# Substitution series in an antibody Fv against an HTH crp-type domain-containing protein

The target was the HTH crp-type domain-containing protein from a Gemmatimonadota bacterium.

Target sequence: MSRRLRRVDEKVGSLVLLDVNGRVAQLLLDLADEAGSDKITRRLTHHTIAQMIGSSRETVSRTMRELVDRGYIEISRREILIRDRAALEASAGRS

Starting antibody Fv (VH is chain H and VL chain L, each numbered sequentially; unprefixed residues below belong to the target): VH: QVQLVQSGAEVKKPGESVKVSCKASGYTFTDYLLHWVRQAPGQGLEWMGWISARTGNTQYNEKFKGRVTITADKSTSTAYMELSSLRSEDTAVYYCARAGRGLAYWGQGTTVTVSS VL: DIQMTQSPSSLSASVGDRVTITCKASQNDMIEVAWYQQKPGKAPKLLISSDNKLHSGVPSRFSGSGSGTDFTLTISSLQPEDFATYFCQQIVYTPSTFGQGTKVEIK

Predicted structure:
């Protein structure tokens, strides 16, 4: 009977970010779908997003900035605009 | 590594246009926004806009409304900023800079002088 | 638009001094700030991102702090190569905006 060796997953910072990236991306897509628009006008703080996806505010802030820097979303005064839905869907593990 | 190489200095007259190029290398051109920032002599930094080479989406500083056009050519990994209806106050150094945890990578700058 | 106000606009300091530059956002509690160093004739160089994250290759004498609307860049022991102009930038909201700059001069 062979024993299954427990594989030690090496966590690379980028893989952890992709997990949070995926959860943030999924949340934003869900909110946009709920609103029927790529414009999310609900008040969302990074703290609130962190609570909704089970992460820290700091990690969410870094993730949101990455999405902005890649041009996937745009954040203005009181709204989040999805600028590249296909890329955001890919981040969420959907294509 | 990441390099942004800009076109050379330009001398223009009021009312003319200038088009500055920014050739990117060392990263996947479509992965990050490319920003344009200018600096008048002795002045601070002024954000002009950005482009996504992936989608062609742009956003502009409203100050330049109607005068700035930012484009990108994926086949050459080159972005362009064109500023029209030039005025003497448009005399500045124009930079391209790549997004990513702040603007970590900057071109060398292109001096544009507008004089009569 | 979010205004970024830096203070002071200039300062004189000696090598070894502790230097503090502040940047205040006009409104909005969800501001993230990057800090840049610029020497004459050169493009700006990123020092700090996300308020306090030191960019690769930047000496540890540089540090950033702040939250809400108030942000600070600190140089713990000023070196000869640190005489330059420093800018903050808010990096979350469109349009992105810079502070007006702080010139650090040799005393």
């Amino acid at each position: 009977m062979s024993r299954r060796l427990r594989r030690v997953d090496e966590k690379v910072g980028s893989l952890v970010l992709l997990d949070v990236n995926g959860r943030v991306a999924q949340l934003l897509l869900d909110l946009a779908d709920e609103a029927g628009s790529d414009k999310i006008t609900r008040r969302l703080t990074h703290h609130t997003i962190a609570q909704m996806i089970g992460s820290s505010r700091e990690t969410v802030s870094r993730t949101m900035r990455e999405l902005v820097d890649r041009g996937y979303i745009e954040i203005s005064r009181r709204e989040i605009l999805i600028r590249d839905r296909a890329a955001l869907e890919a981040s969420a593990g959907r294509s | 590594q990441v390099q942004l190489v800009q076109s050379g200095a330009e001398v223009k007259k009021p009312g003319e246009s200038v088009k500055v190029s920014c050739k990117a290398s060392g990263y996947t051109f479509t992965d990050y926004l490319l920003h344009w920032v200018r600096q008048a002599p002795g002045q601070g930094l002024e954000w002009m806009g950005w482009i996504s080479a992936r989608t062609g989406n742009t956003q502009y500083n409203e100050k330049f409304k109607g005068r700035v056009t930012i484009t990108a050519d994926k086949s050459t990994s080159t972005a362009y900023m064109e500023l029209s209806s030039l005025r003497s106050e448009d005399t500045a150094v124009y930079y391209c800079a790549r997004a990513g945890r702040g603007l970590a990578y900057w071109g060398q700058g292109t001096t544009v002088t507008v004089s009569s | 638009d979010i205004q970024m106000t830096q203070s002071p606009s200039s300062l004189s300091a000696s090598v070894g001094d502790r230097v503090t530059i502040t940047c205040k956002a006009s409104q909005n509690d969800m501001i993230e700030v990057a800090w840049y160093q610029q020497k004459p004739g050169k493009a700006p160089k990123l020092l700090i991102s996300s308020d306090n994250k030191l960019h690769s290759g930047v000496p540890s004498r540089f540090s950033g702090s702040g939250s809400g609307t108030d942000f600070t860049l600190t140089i713990s022991s000023l070196q000869p190569e640190d005489f330059a102009t420093y800018f903050c930038q808010q990096i979350v909201y469109t349009p992105s905006t810079f502070g007006q700059g702080t010139k650090v001069e040799i005393k």

All structures and outcomes reported here were computed, not measured: the effect of each sequence change was inferred from how a structure prediction model scored the interface.

## 1. H:p.Leu33Val/L:p.Ser50Tyr

In this model, H:p.Leu33Val/L:p.Ser50Tyr appeared to leave the binder no better or worse at binding the target than the starting design, which remained the running best. H:Leu33, in CDR-H1, paired backbone to backbone with target Asp69 and packed against Asp69, Arg70 and Gly71. Valine kept the pairing but lost the packing. In CDR-L2, L:Ser50 had hydrogen-bonded to target Arg65, whereas tyrosine packed against it, joined by L:Val92. The added contact with Arg65 may have offset the loss at H:33.

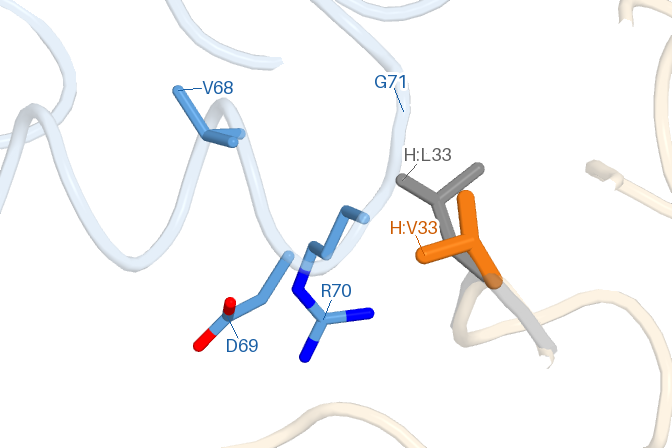
Close-up of H:p.Leu33Val near target Val68, Asp69, Arg70 and Gly71, with the old side chain in gray, the new one in orange and target residues in blue. Here and below, any dashes link polar atoms that lie close in one sampled model; the text counts only contacts that most of the models share.

## 2. H:p.Asp31Arg/H:p.Leu33Tyr/H:p.Gly102Asp

Once H:p.Asp31Arg/H:p.Leu33Tyr/H:p.Gly102Asp was introduced, the binder was predicted to become a much weaker one, and the running best stood. H:Asp31 (CDR-H1) had only grazed target Arg70, H:Leu33 had its pairing and packing around Asp69, and H:Gly102 (CDR-H3) had no steady contact. The mutant was not placed reliably on the target, so its new contacts could not be read. Arginine at H:31 probably set like charges together near Arg70, but the three substitutions were not separated.

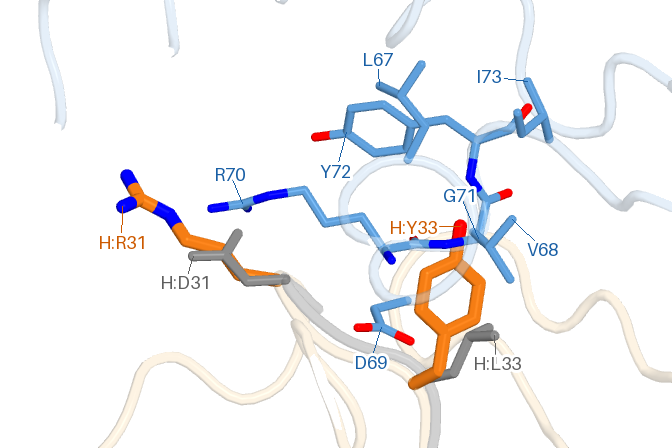
H:p.Leu33Tyr and H:p.Asp31Arg, laid onto the earlier pose, near target Asp69, Arg70 and Gly71.

## 3. H:p.Trp50Arg

With H:p.Trp50Arg applied, binding to the target was presumably much reduced, and the running best was unchanged. H:Trp50, in CDR-H2, had made only slight contact with target Glu74 and Arg83. The model gave no dependable pose for the mutant. A positive charge near Arg83 was probably unfavorable, although such slight contacts do not account for so large a loss.

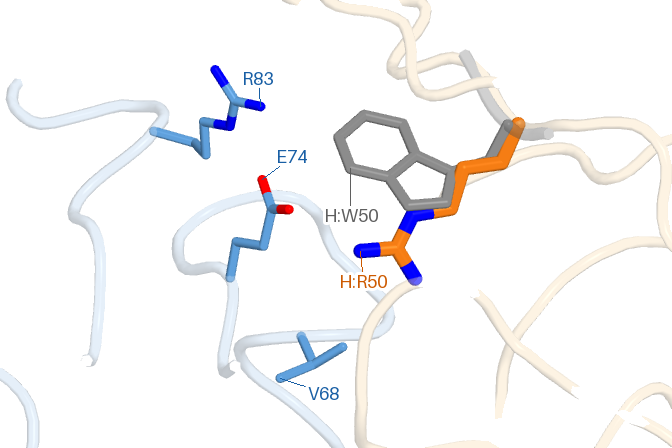
Close-up of H:p.Trp50Arg with target Val68, Glu74 and Arg83.

## 4. H:p.Tyr32Phe/H:p.Thr55Glu

For the H:p.Tyr32Phe/H:p.Thr55Glu variant, the predicted strength of binding shrank greatly, so the running best was kept. H:Tyr32 (CDR-H1) had hydrogen-bonded to target Glu66 and Arg70 and packed on Asp69 and Arg70, while H:Thr55 (CDR-H2) had packed on Asp84. The mutant's position on the target was uncertain. Glutamate at H:55 likely brought a negative charge up against Asp84, but the share owed to each substitution is unknown.

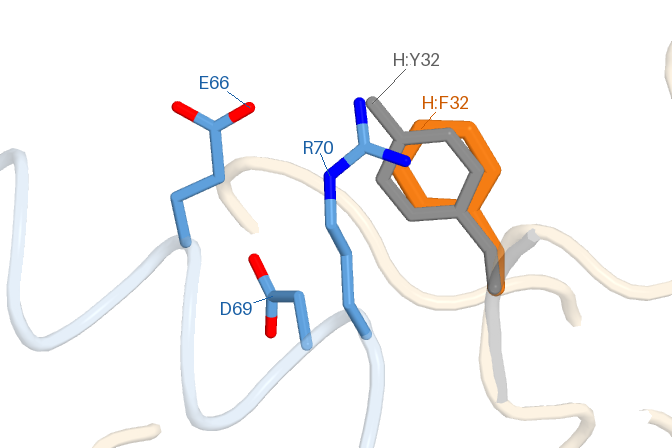
Close-up of H:p.Tyr32Phe with target Glu66, Asp69 and Arg70.

## 5. H:p.Arg54Tyr

In this model, H:p.Arg54Tyr appeared to leave the binder far worse at binding the target, and the running best did not change. H:Arg54, in CDR-H2, had formed a salt bridge with target Asp84 and packed on Ala87. No trustworthy pose was obtained for the mutant. Tyrosine carries no positive charge to pair with Asp84, which is the likely reason for the loss, and here a single substitution was responsible.

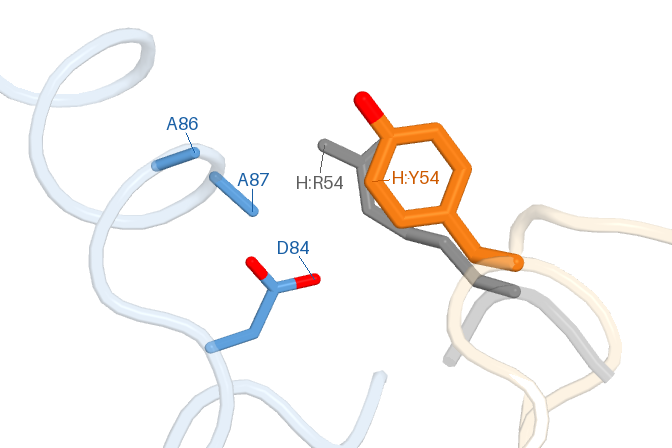
Close-up of H:p.Arg54Tyr with target Asp84, Ala86 and Ala87.

## 6. H:p.Leu33Gly

Once H:p.Leu33Gly was introduced, the binder was predicted to become a far weaker one, and the running best stayed in place. H:Leu33 was the CDR-H1 residue paired with the backbone of target Asp69 and packed over Asp69, Arg70 and Gly71. The mutant could not be docked with confidence. Glycine has no side chain to supply that packing, which probably explains the drop.

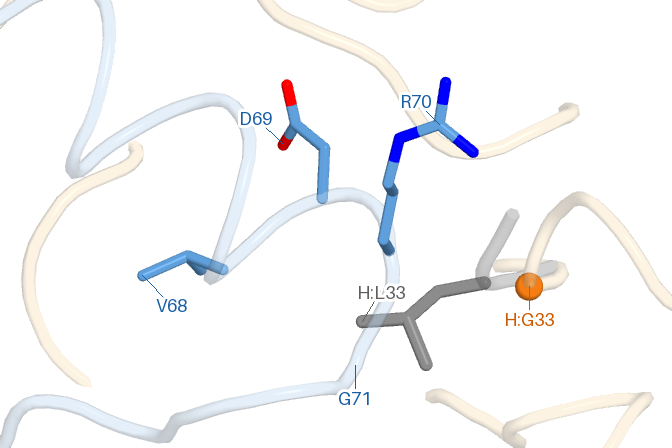
H:p.Leu33Gly, laid onto the earlier pose, with target Val68, Asp69, Arg70 and Gly71.

## 7. H:p.Asp31Phe/L:p.Tyr93Thr

With H:p.Asp31Phe/L:p.Tyr93Thr applied, binding to the target was presumably maintained, and the running best was retained. Phenylalanine at H:31 brushed target Arg70 much as aspartate had. In CDR-L3, L:Tyr93 had packed on Ile75 and Ser76, and the smaller threonine touched them and Arg77 only lightly. H:Tyr32 lost its hydrogen bond to Arg70, but L:Asp29 gained a salt bridge with Arg78 and L:Met30 packed on Ile75. These gains may have balanced the losses.

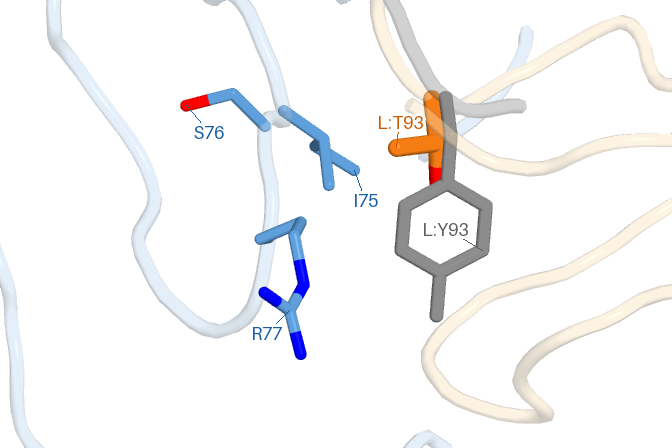
Close-up of L:p.Tyr93Thr with target Ile75, Ser76 and Arg77.

## 8. H:p.Asn57Thr/L:p.Tyr93Lys

For the H:p.Asn57Thr/L:p.Tyr93Lys variant, the predicted strength of binding shrank severely, leaving the running best as it was. The side chain of H:Asn57 (CDR-H2) had hydrogen-bonded to the backbone of target Arg83 and packed on that residue, and L:Tyr93 had packed on Ile75 and Ser76. The mutant had no well-defined placement. Lysine at L:93 probably put a positive charge near Arg77, though the effect of H:Asn57Thr was not isolated.

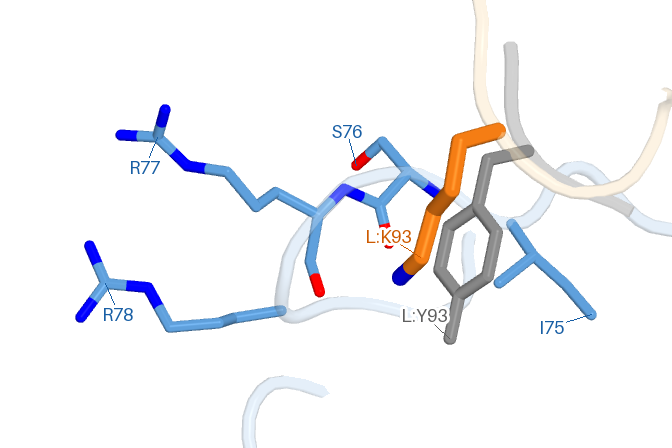
L:p.Tyr93Lys, laid onto the earlier pose, with target Ile75, Ser76, Arg77 and Arg78.

## 9. H:p.Gly100Phe

In this model, H:p.Gly100Phe appeared to leave the binder better at binding the target, and this mutant became the running best. Residue H:100, in CDR-H3, only skimmed target Asp69 both before and after. Elsewhere, H:Tyr32 lost its hydrogen bond to Glu66, and the backbone of H:Thr58 lost one to Arg83. The contacts therefore do not explain the gain.

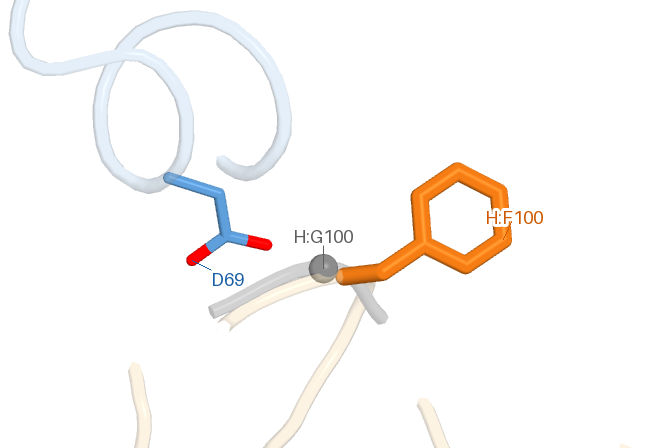
Close-up of H:p.Gly100Phe with target Asp69.

## 10. H:p.Thr55Ile/L:p.Val92Ile

Once H:p.Thr55Ile/L:p.Val92Ile was introduced, the binder was predicted to become a tighter one, and the pair was carried forward with H:Phe100 as the running best. Isoleucine at H:55 still packed on target Asp84. In CDR-L3, L:Val92 had packed on Ile75, and isoleucine reached Arg65 and Val68 as well. The backbone of H:Thr58 again bonded to Arg83, and H:Arg101 no longer lay near the like charge of Arg62. The larger hydrophobic side chain at L:92 may have helped, but the pair was not split.

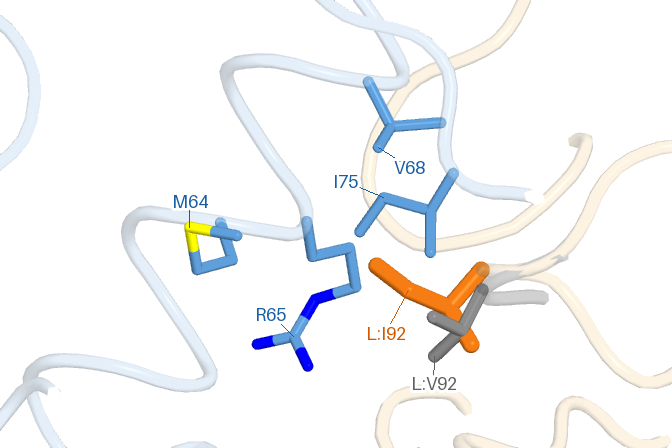
Close-up of L:p.Val92Ile with target Met64, Arg65, Val68 and Ile75.

## 11. H:p.Gly102His/L:p.Met30Phe

With H:p.Gly102His/L:p.Met30Phe applied, binding to the target was presumably reduced, and the running best was not replaced. Histidine at H:102 touched target Arg65 and Asp69 lightly, where glycine had touched only Asp69. In CDR-L1, L:Met30 had packed on His46, and phenylalanine packed on His46 and Ser61. L:Ile92 lost its packing on Val68. With contacts gained as well as lost, the interface gives no clear reason for the decline.

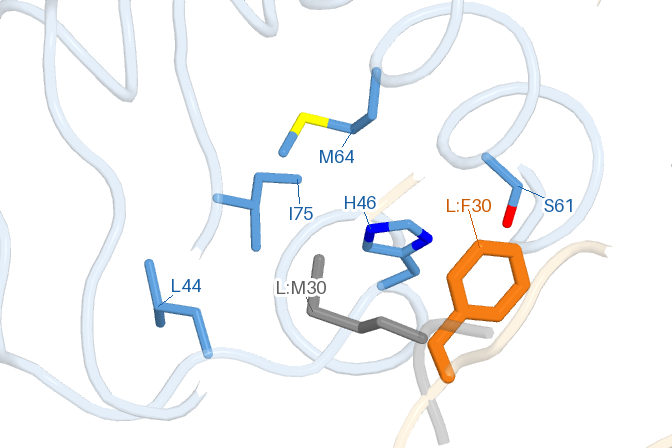
Close-up of L:p.Met30Phe with target His46, Ser61, Met64 and Ile75.

## 12. H:p.Leu33Phe/H:p.Ala99Val/L:p.Thr94Phe

For the H:p.Leu33Phe/H:p.Ala99Val/L:p.Thr94Phe variant, the predicted strength of binding shrank greatly, and the running best held. H:Leu33 and H:Ala99 (CDR-H3) had both packed on target Asp69. L:Thr94 (CDR-L3) had hydrogen-bonded to Glu74 and paired with the backbone of Ile75. The mutant's pose was too uncertain to interpret. Phenylalanine cannot replace threonine's hydroxyl beside Glu74, a plausible but unisolated cause.

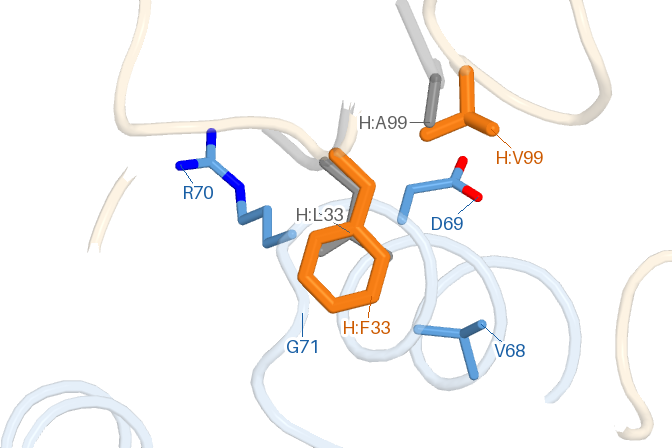
Close-up of H:p.Leu33Phe and H:p.Ala99Val with target Val68, Asp69, Arg70 and Gly71.

## 13. H:p.Tyr32Gly/H:p.Arg54Pro/L:p.Thr94Lys

In this model, H:p.Tyr32Gly/H:p.Arg54Pro/L:p.Thr94Lys appeared to leave the binder far worse at binding the target, and the running best was untouched. H:Tyr32 had packed on target Asp69 and Arg70 and hydrogen-bonded to Arg70, H:Arg54 had held its salt bridge with Asp84, and L:Thr94 had bonded to Glu74 and Ile75. No pose could be relied on. Proline, like tyrosine earlier, offered no charge for Asp84, though the other two substitutions may also have contributed.

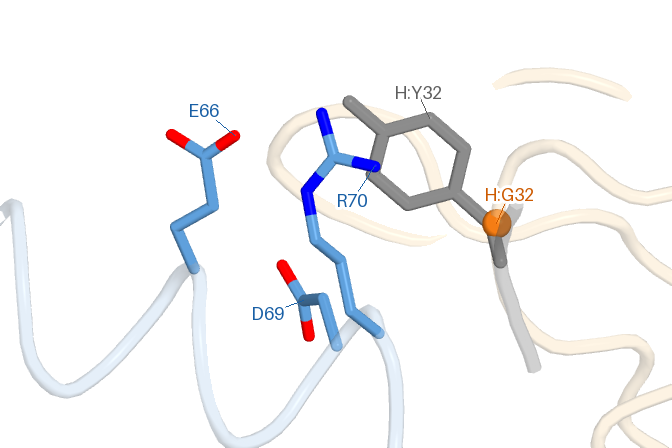
H:p.Tyr32Gly, laid onto the earlier pose, with target Glu66, Asp69 and Arg70.

## 14. H:p.Arg54Lys/H:p.Ile55Arg/L:p.Ile92Asn

Once H:p.Arg54Lys/H:p.Ile55Arg/L:p.Ile92Asn was introduced, the binder was predicted to become a much weaker one, and the running best persisted. Lysine at H:54 kept the salt bridge with target Asp84 but not the packing on Ala87. Arginine at H:55 added its own salt bridge with Asp84 and a side-chain hydrogen bond to the backbone of Arg83. However, H:Asn57 and H:Thr58 lost their bonds to Arg83, and L:Asn92 only grazed His46, Arg65 and Ile75. Polar asparagine was probably a poor substitute for isoleucine there, but the three effects remain entangled.

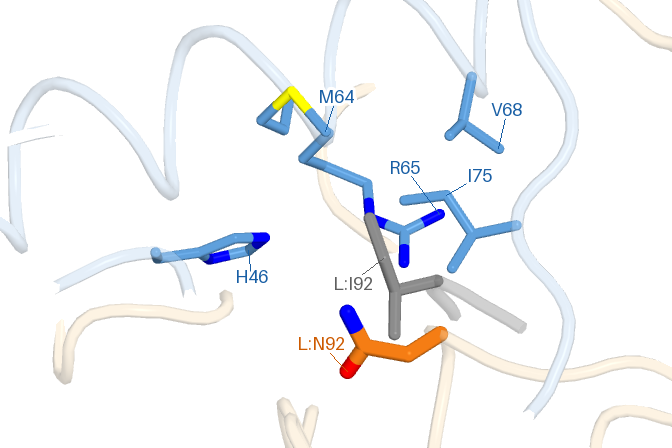
Close-up of L:p.Ile92Asn with target His46, Arg65, Val68 and Ile75.

## 15. H:p.Tyr32Met/L:p.Met30Leu/L:p.Ile92Trp

With H:p.Tyr32Met/L:p.Met30Leu/L:p.Ile92Trp applied, binding to the target was presumably maintained, and the running best was kept. Methionine at H:32 still packed on target Asp69 and Arg70 but lost the hydrogen bond to Arg70. Leucine at L:30 packed on His46 as methionine had. Tryptophan at L:92 gave up Val68 but covered His46, Met64, Arg65 and Ile75. Its large surface may have compensated for the lost hydrogen bond.

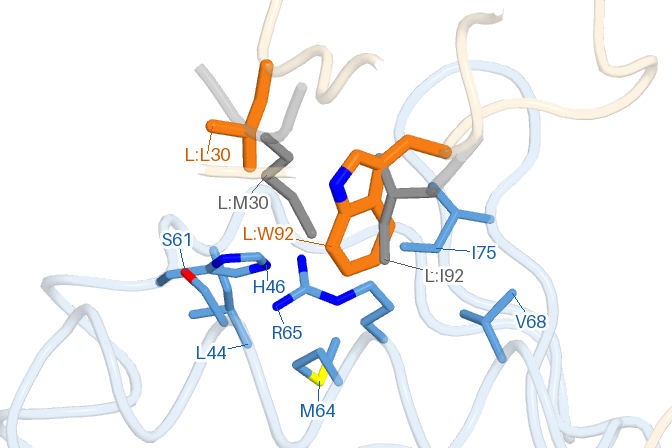
Close-up of L:p.Ile92Trp and L:p.Met30Leu with target His46, Met64, Arg65 and Ile75.

## 16. H:p.Arg101Gly/L:p.Ser50Ala/L:p.Tyr93His

For the H:p.Arg101Gly/L:p.Ser50Ala/L:p.Tyr93His variant, the predicted strength of binding grew, and the mutant became the running best. Glycine at H:101 (CDR-H3) kept the backbone hydrogen bond to target Asp69. Alanine at L:50 lost the hydrogen bond to Arg65, and histidine at L:93 packed on Ile75 but no longer on Ser76. L:Ile92 lost Val68, while the backbone of L:Thr94 gained a bond to Ser76. Removing arginine's positive charge from a region containing Arg62 and Arg65 may have helped, though the substitutions were not tested apart.

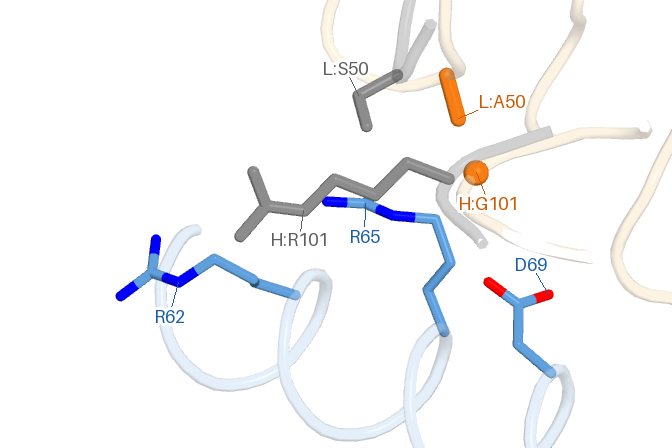
Close-up of H:p.Arg101Gly and L:p.Ser50Ala with target Arg62, Arg65 and Asp69.

## Final design

The overall best design was this last mutant, predicted to bind far better than the starting design. It carried H:p.Thr55Ile/H:p.Gly100Phe/H:p.Arg101Gly/L:p.Ser50Ala/L:p.Val92Ile/L:p.Tyr93His.

Final sequence: VH: QVQLVQSGAEVKKPGESVKVSCKASGYTFTDYLLHWVRQAPGQGLEWMGWISARIGNTQYNEKFKGRVTITADKSTSTAYMELSSLRSEDTAVYYCARAFGGLAYWGQGTTVTVSS VL: DIQMTQSPSSLSASVGDRVTITCKASQNDMIEVAWYQQKPGKAPKLLISADNKLHSGVPSRFSGSGSGTDFTLTISSLQPEDFATYFCQQIIHTPSTFGQGTKVEIK

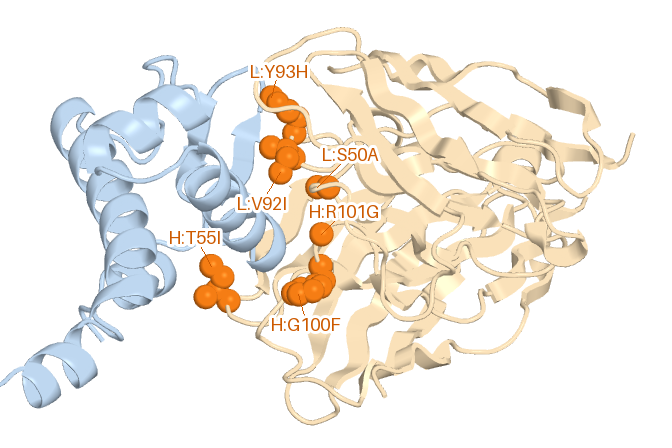
The whole final complex, with the target in pale blue, the binder in pale orange and the side chains that differ from the start as orange spheres.

## What this target wants from a binder

The predictions favored a positive side chain at H:54 facing target Asp84. Arginine was the best supported: tyrosine alone failed, and proline and lysine appeared only in failed combinations. At H:33 they favored a hydrophobic side chain of moderate size over Asp69, Arg70 and Gly71. Glycine alone failed, valine was tolerated alongside another change, and tyrosine and phenylalanine occurred only in failed groups. H:Trp50 was also best kept.

Phenylalanine at H:100 was the one gain seen in isolation, though its contacts do not explain it. Isoleucine at H:55 and L:92 improved the design as a pair. Tryptophan was tolerated at L:92, whereas asparagine was part of a failed group. Glycine at H:101 arrived with a gain and kept the backbone bond to Asp69.

H:Tyr32 made useful contacts with Glu66, Asp69 and Arg70, but its hydrogen bonds may be dispensable, since methionine was tolerated in combination. L:Thr94, bonded to Glu74 and Ile75, was best left alone, as both replacements fell in failed groups. L:50 accepted serine, tyrosine or alanine.

The main things to avoid were losing the positive charge opposite Asp84 and, more tentatively, placing negative charge at H:55 or positive charge at H:31, H:50 or L:93, close to the target's arginines.